# Interface mutations in a nanobody against a streptococcal glycosyltransferase

The target was a glycosyltransferase from Streptococcus loxodontisalivarius.

Target sequence: MLVACKGSAKIQGTWKAQDPSDNNMKVVITDTSISIDGESSDYTQNGIGIVNGIHYYVIKLKDYDNYYSIIFPDSDDDVAIMLQIDDTDEPLQGSMILAMNKSETPDYTDYAEKYMDTSQ

Starting nanobody, numbered sequentially along the chain: QVQLVESGGGLVQAGGSLKVSCAASGRTISSYNMAWFRQAPGKEREFVSGIRGNGSTHYADSVKGRFTISRDNTKNTVSLQMDSLKPEDTAVYYCAAGFNLFTRIGRPNSYYYWGQGTQVTVSS

Computed backbone of the complex, before any changes:
Amino acid sequence: MLVACKGSAKIQGTWKAQDPSDNNMKVVITDTSISIDGESSDYTQNGIGIVNGIHYYVIKLKDYDNYYSIIFPDSDDDVAIMLQIDDTDEPLQGSMILAMNKSETPDYTDYAEKYMDTSQ
Amino acid sequence: QVQLVESGGGLVQAGGSLKVSCAASGRTISSYNMAWFRQAPGKEREFVSGIRGNGSTHYADSVKGRFTISRDNTKNTVSLQMDSLKPEDTAVYYCAAGFNLFTRIGRPNSYYYWGQGTQVTVSS
């Protein structure tokens, strides 16, 4: 497990996002904070790697006892997904909580169908 | 997926006390922001109290000082102790769960999992 670090440049920036209820929001990630529609939380990056060709970045909100993965499931670097994960050793196993895209508002259902196993 | 089941509702005299509980299954509740909302007939669902995954607690002004939210991670339950009940507290009380990343604790749209509700009736 990596020591808690600042966020990688690849996850940083302004993202358009859609959640499971089709709510649109703006997500801004800096090297130390993540904000959703202007409400900010501090985070650390606690993992980075590649599984089956998928780049992942594990983050932890500093005051919370849980982890998220930001994954890049497509060759287009504008496309990302956020998962809530239970086990940092399984960074691709979790519940998709956001579809994310730097260029356009993503469609959550389309991302889930294209990039996720919807069983369970 | 997390499933939520409320219990503990009933009829109580004004000035009395009641405790409602929400049992969660499927996932550990400390991974979620948990909240109680209530809805009286003809009114919009309103926030009552919440407890974030990190343990911080929040209360609507109308219940502050009378209601206490708590969480038991061993039993995977969240509870709302309601003291000094008033007739205007009469409502269906709903338990809700949302992701910790979504920080708008008082907004129903921040919550994706909901229980069926439990009726609380406060008589004069």

All structures, and all judgements of whether a mutation helped or harmed binding, were computed rather than measured.

## The CDR loops and their surroundings

With R27L and F99I, the predicted interface was worse than that of the starting design, the initial reference. In the binder's CDR1, R27 had formed a salt bridge with target D86 and a hydrogen bond to S95, while F99 in CDR3 lay against target Q84 and I97. Leucine cannot supply those polar bonds, although the variant could not be placed reliably and either mutation may have been responsible.

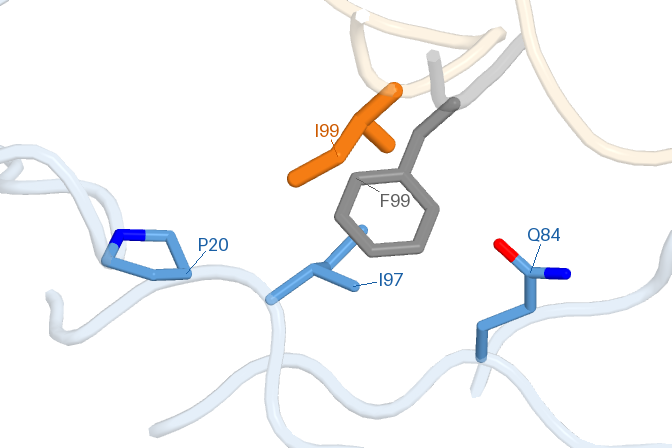
F99I near target P20, Q84 and I97, with the old side chain gray, the new orange and target residues blue. Each close-up shows one of several predicted models, with close polar atoms joined by dashes; the description keeps to bonds found in a majority of the models.

N54W with L101Y was predicted to weaken binding. Binder N54 in CDR2 had rested against target D63 and Y64, and L101 in CDR3 among target I34, I36, L61, Y68 and M82. No dependable complex emerged, but this largely hydrophobic pocket may have been ill suited to a bigger, hydroxyl-bearing side chain.

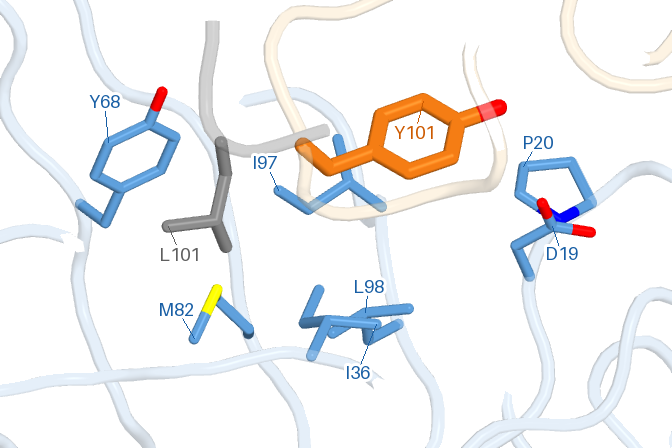
L101Y with target I36, Y68, M82 and I97.

For R27K, R52A, G53Y and F99M, the computed consequence was poorer binding, with an uncertain orientation. Binder R52 and G53 had only grazed target Y64. Lysine kept the charge that had faced target D86, but methionine removed the ring beside target Q84 and I97, and tyrosine may have crowded CDR2.

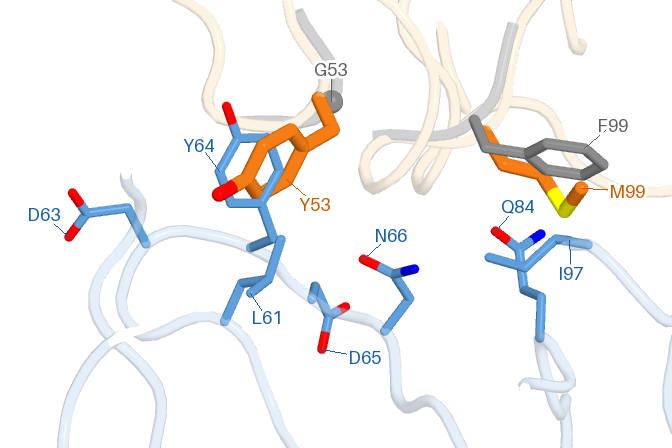
F99M and G53Y laid onto the earlier design's pose, with target Y64, Q84 and I97.

According to the model, H58E probably enhanced recognition of the target, and it was carried into the reference. Neither histidine nor glutamate at this CDR2 position touched the target consistently, so the contacts did not explain the gain.

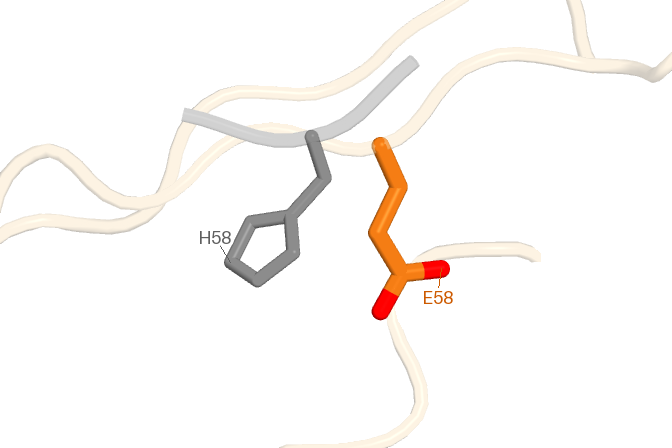
H58E, with no target residue close enough to be drawn.

The finding for F99Y with N100K was a much weaker predicted interaction, without a trustworthy structure. Binder N100 had leaned on target Y64 and hydrogen-bonded to N66. A long, charged lysine may have fitted that loop poorly, though its effect was not separated from that of the added hydroxyl at position 99.

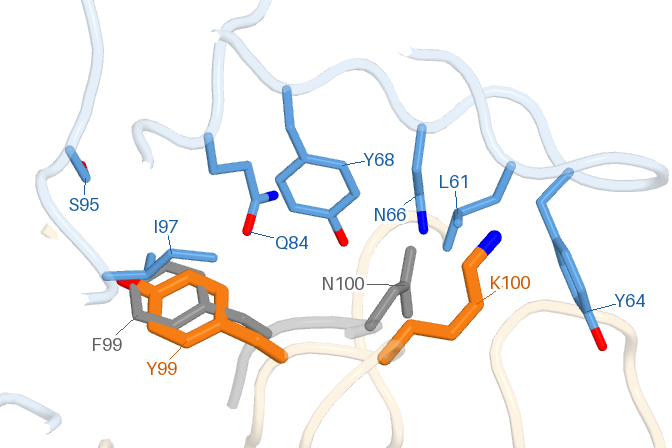
F99Y and N100K with target Y64, N66, Q84 and I97.

The interface modelled for S30G and Y32G fell below that of the reference. In CDR1, S30 had made no lasting contact and Y32 had only brushed target Q84. The variant's position was unresolved; two glycines may have made the loop too flexible.

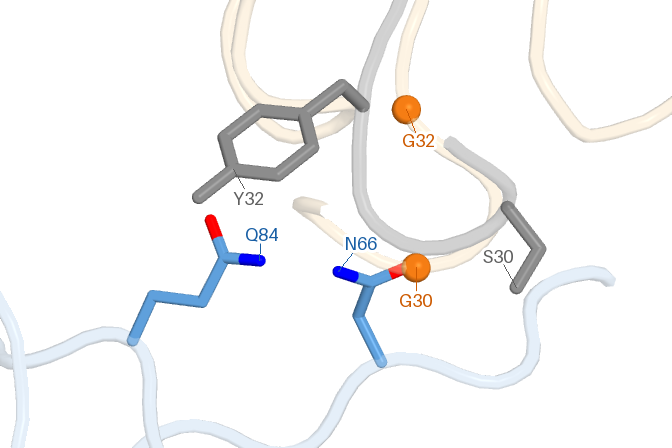
Y32G and S30G near target N66 and Q84.

Y32H with Y113F reduced predicted binding. Both binder tyrosines had been peripheral, Y32 near target Q84 and Y113, in CDR3, near target S95. Such marginal contacts offered little explanation, and the new ones could not be established.

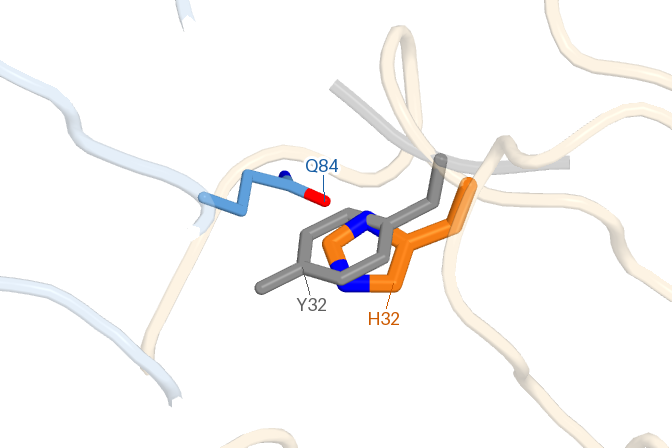
Y32H beside target Q84.

When R27K, Y32W, N54R and Y113F were combined, computed binding worsened greatly and no clear binding mode remained. The mutations altered binder R27, salt-bridged to target D86, and binder N54, set against target D63 and Y64, as well as both peripheral tyrosines. Offering positive charges to these aspartates was apparently not sufficient.

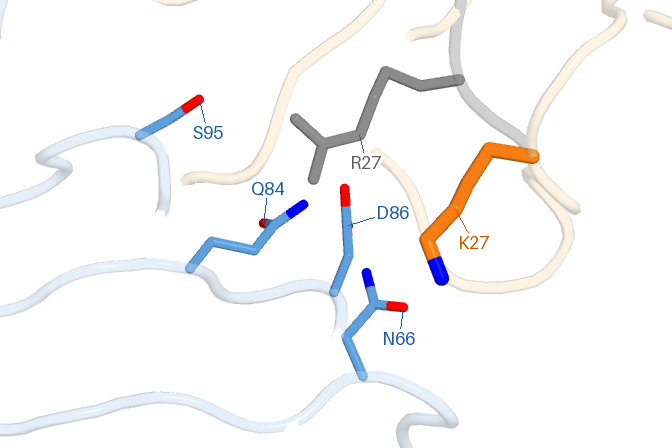
R27K with target Q84, D86 and S95.

## CDR3 and the target strands

In the model, F102I with Y112H greatly enhanced recognition, and both entered the reference. Binder I102 kept the phenylalanine's contacts with target M25 and L98 but not I36. Binder H112 retained the hydrogen bond to target D19 and the packing against P20, while ceasing to pack against D19 and S21. A backbone hydrogen bond appeared between binder N109 and target N23, suggesting that the smaller pair let CDR3 settle more favorably.

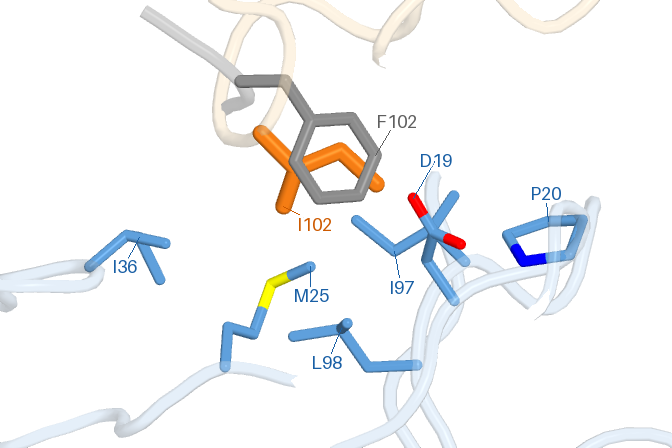
F102I with target D19, M25, I36 and L98.

F99Y with N100P strengthened the predicted interaction and was retained. Binder Y99 lay against target P20, S95 and I97, giving up Q84, while P100 stayed on target Y64 without the bond to N66. Binder Y111 gained a backbone hydrogen bond to target S21, whereas binder L101 lost one to target Y68 and exchanged target I34 for Y64, which binder N54 left. Proline may have stiffened the loop usefully. F99Y had fared differently beside lysine in an earlier reference, so context seemed important.

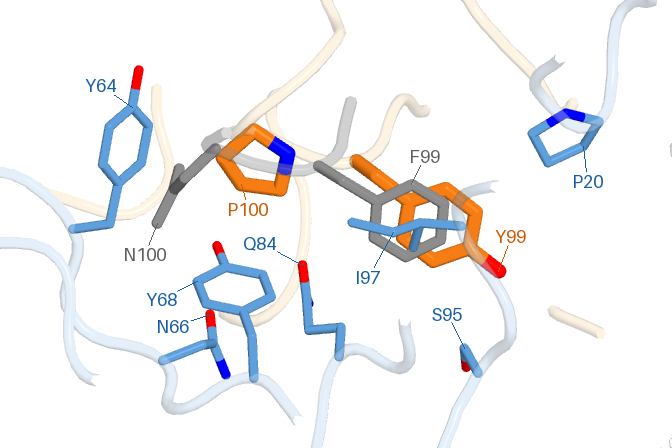
F99Y and N100P with target P20, Y64, N66, S95 and I97.

With Y99I and S110N, the computed interface was far worse than the reference's and could not be located with confidence. Binder S110 had scarcely reached target N23, so the likelier cause was removal of the broad ring spanning target P20, S95 and I97.

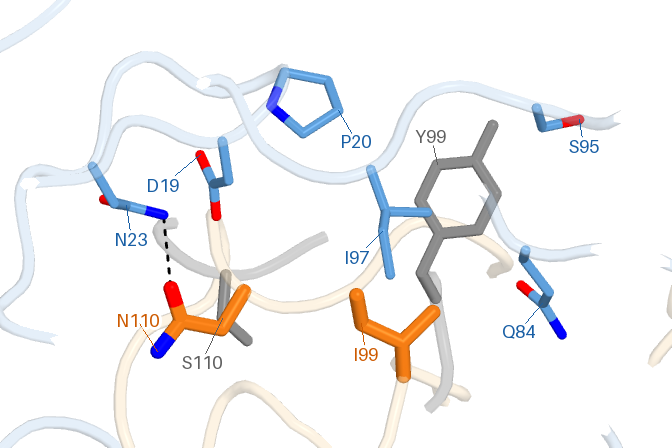
Y99I and S110N with target P20, N23, S95 and I97.

N54K with L101F sharply weakened predicted binding. Binder K54, unlike the loosely engaged asparagine, bonded to the backbone of target D63 and lay against Y64 and D65. Binder F101 remained in the pocket, gaining target I34 and M82 and losing I97. The contacts did not explain the decline, although the bulkier ring may have strained the fit.

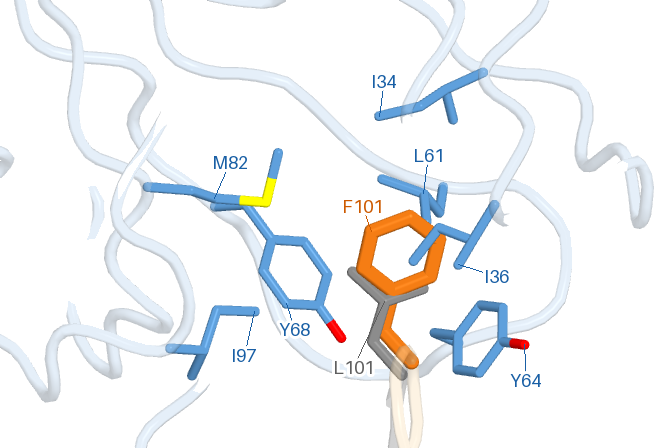
L101F among target I34, I36, L61, Y68 and M82.

For Y99L and R104K, the modelled consequence was much poorer binding and no settled complex. Binder R104 had packed against target E39 and formed a salt bridge with it. Lysine preserved the charge but not the flat guanidinium group, and leucine removed the ring beside target P20; either loss could have mattered.

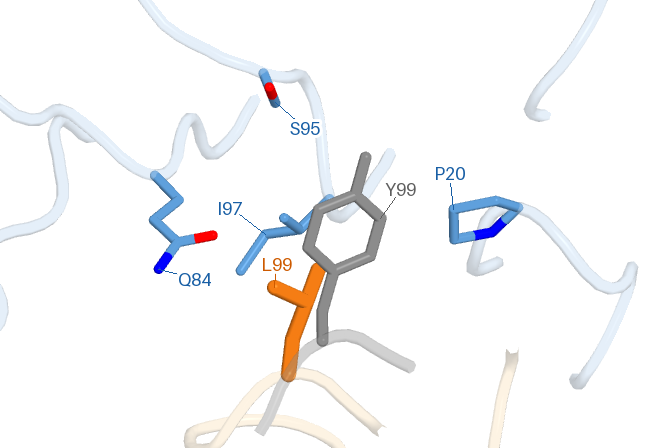
Y99L with target P20, S95 and I97.

By the model's estimate, Y99F with I102F severely impaired recognition, leaving the geometry uncertain. Binder I102 had nestled against target D19, M25, I97 and L98, where a ring may have been too bulky, and position 99 lost its hydroxyl. Both mutations restored starting residues, and their effects were not separable.

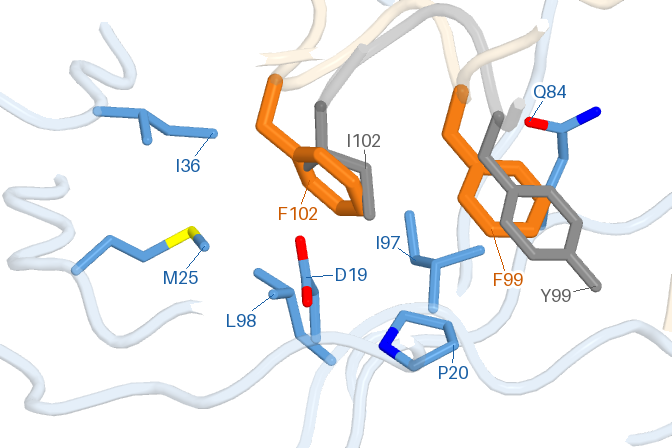
I102F and Y99F with target P20, M25, I97 and L98.

The result of P100S with L101I was a weaker predicted interaction. Both binder positions kept their target partners, while binder S31 exchanged a backbone hydrogen bond to target Q84 for a bond to N66. Proline's rigidity or leucine's shape may therefore have mattered beyond which residues they touched.

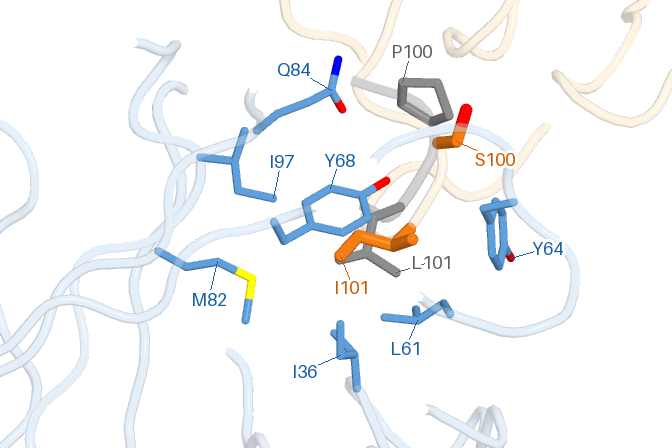
L101I and P100S with target I36, L61, Y64 and Y68.

The interface predicted for N54L, L101K, S110Y and Y111H was far inferior to the reference's, with no credible arrangement. Binder N54 and S110 had been marginal, and Y111 had bonded to target S21 through its backbone. Introducing a charge at the hydrophobic pocket around target I36 and L61 was thus the most plausible cause.

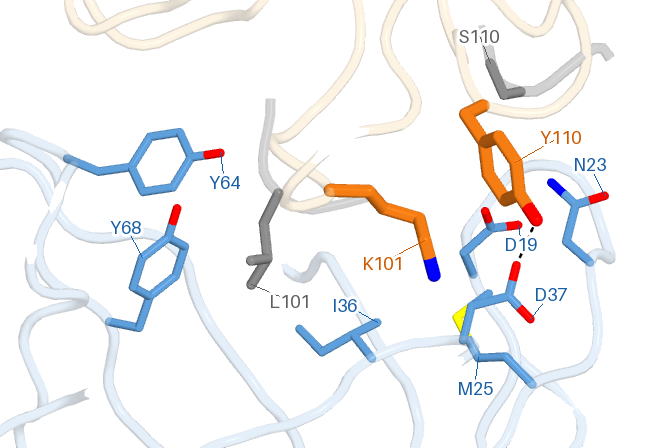
L101K and S110Y with target N23, I36, Y64 and Y68.

## The polar flanks of the site

S31Y, Y32F, P108E and N109H together improved predicted binding, and all joined the reference. Binder Y31 kept serine's backbone hydrogen bond to target Q84, added bonds to the Q84 and S95 backbones and the S95 side chain, and packed against Q84, D86 and S95. Binder H109 preserved the backbone bond to target N23, and positions 32 and 108 still lacked steady contacts. Tyrosine's reach was the likeliest explanation, though it was not tested alone.

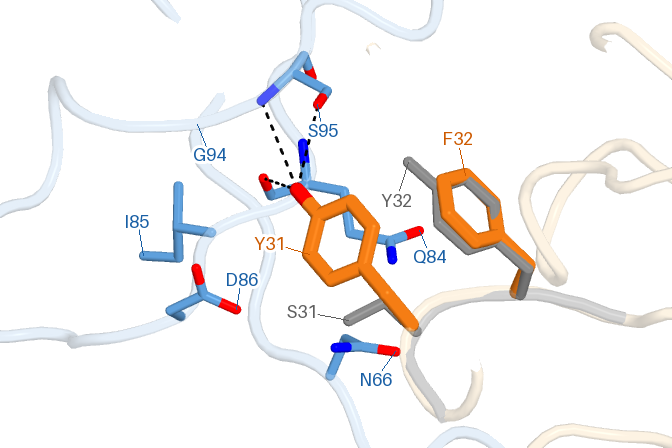
S31Y and Y32F with target Q84, D86 and S95.

When R104N and S110Q were introduced, computed binding fell steeply and the complex was poorly defined. Binder R104 had engaged both target E39 and the backbone of I36, whereas S110 only skimmed target N23. A short, neutral asparagine could not form the salt bridge, which probably contributed to the loss.

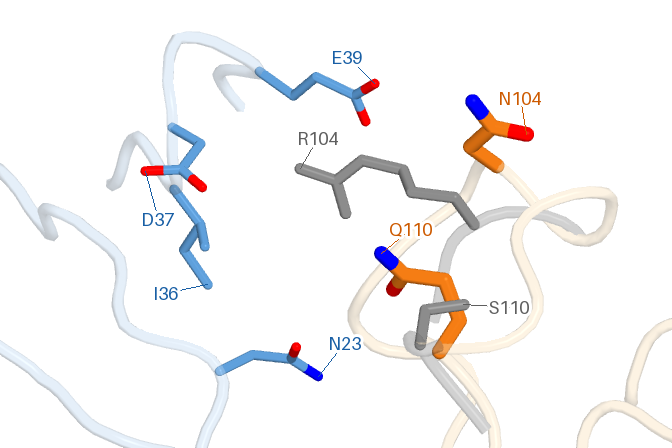
R104N and S110Q laid onto the earlier design's pose, with target N23, I36 and E39.

## The interface as a whole

The best design carried S31Y, Y32F, H58E, F99Y, N100P, F102I, P108E, N109H and Y112H. Its interface was modelled with confidence, and its predicted binding far exceeded that of the starting nanobody.

Final sequence: QVQLVESGGGLVQAGGSLKVSCAASGRTISYFNMAWFRQAPGKEREFVSGIRGNGSTEYADSVKGRFTISRDNTKNTVSLQMDSLKPEDTAVYYCAAGYPLITRIGREHSYHYWGQGTQVTVSS

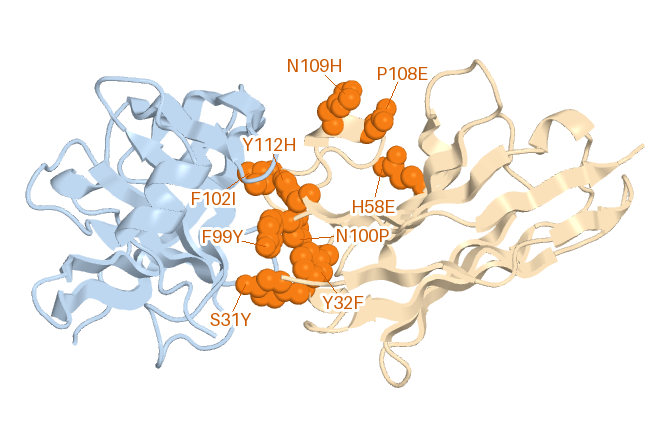
The final complex, with the target pale blue, the binder pale orange and side chains that differ from the start as orange spheres.

The predictions favored a CDR3 core of tyrosine at 99 against target P20, S95 and I97, proline at 100 against target Y64, leucine at 101 in the hydrophobic pocket, and isoleucine at 102 beside target M25 and L98. Around it, they favored arginines at 27 and 104 for target D86 and E39, tyrosine at 31 for target Q84 and S95, and histidine at 112 for target D19, with backbone bonds from binder 109 and 111 to target N23 and S21. Glutamate at 58 helped without steady contact and was the only mutation tested alone, so the other preferences remained inferences from combinations. On that evidence, the predictions disfavored replacing either arginine, placing glycines at 30 and 32, removing the ring at 99, or putting an aromatic, charged or β-branched side chain at 101.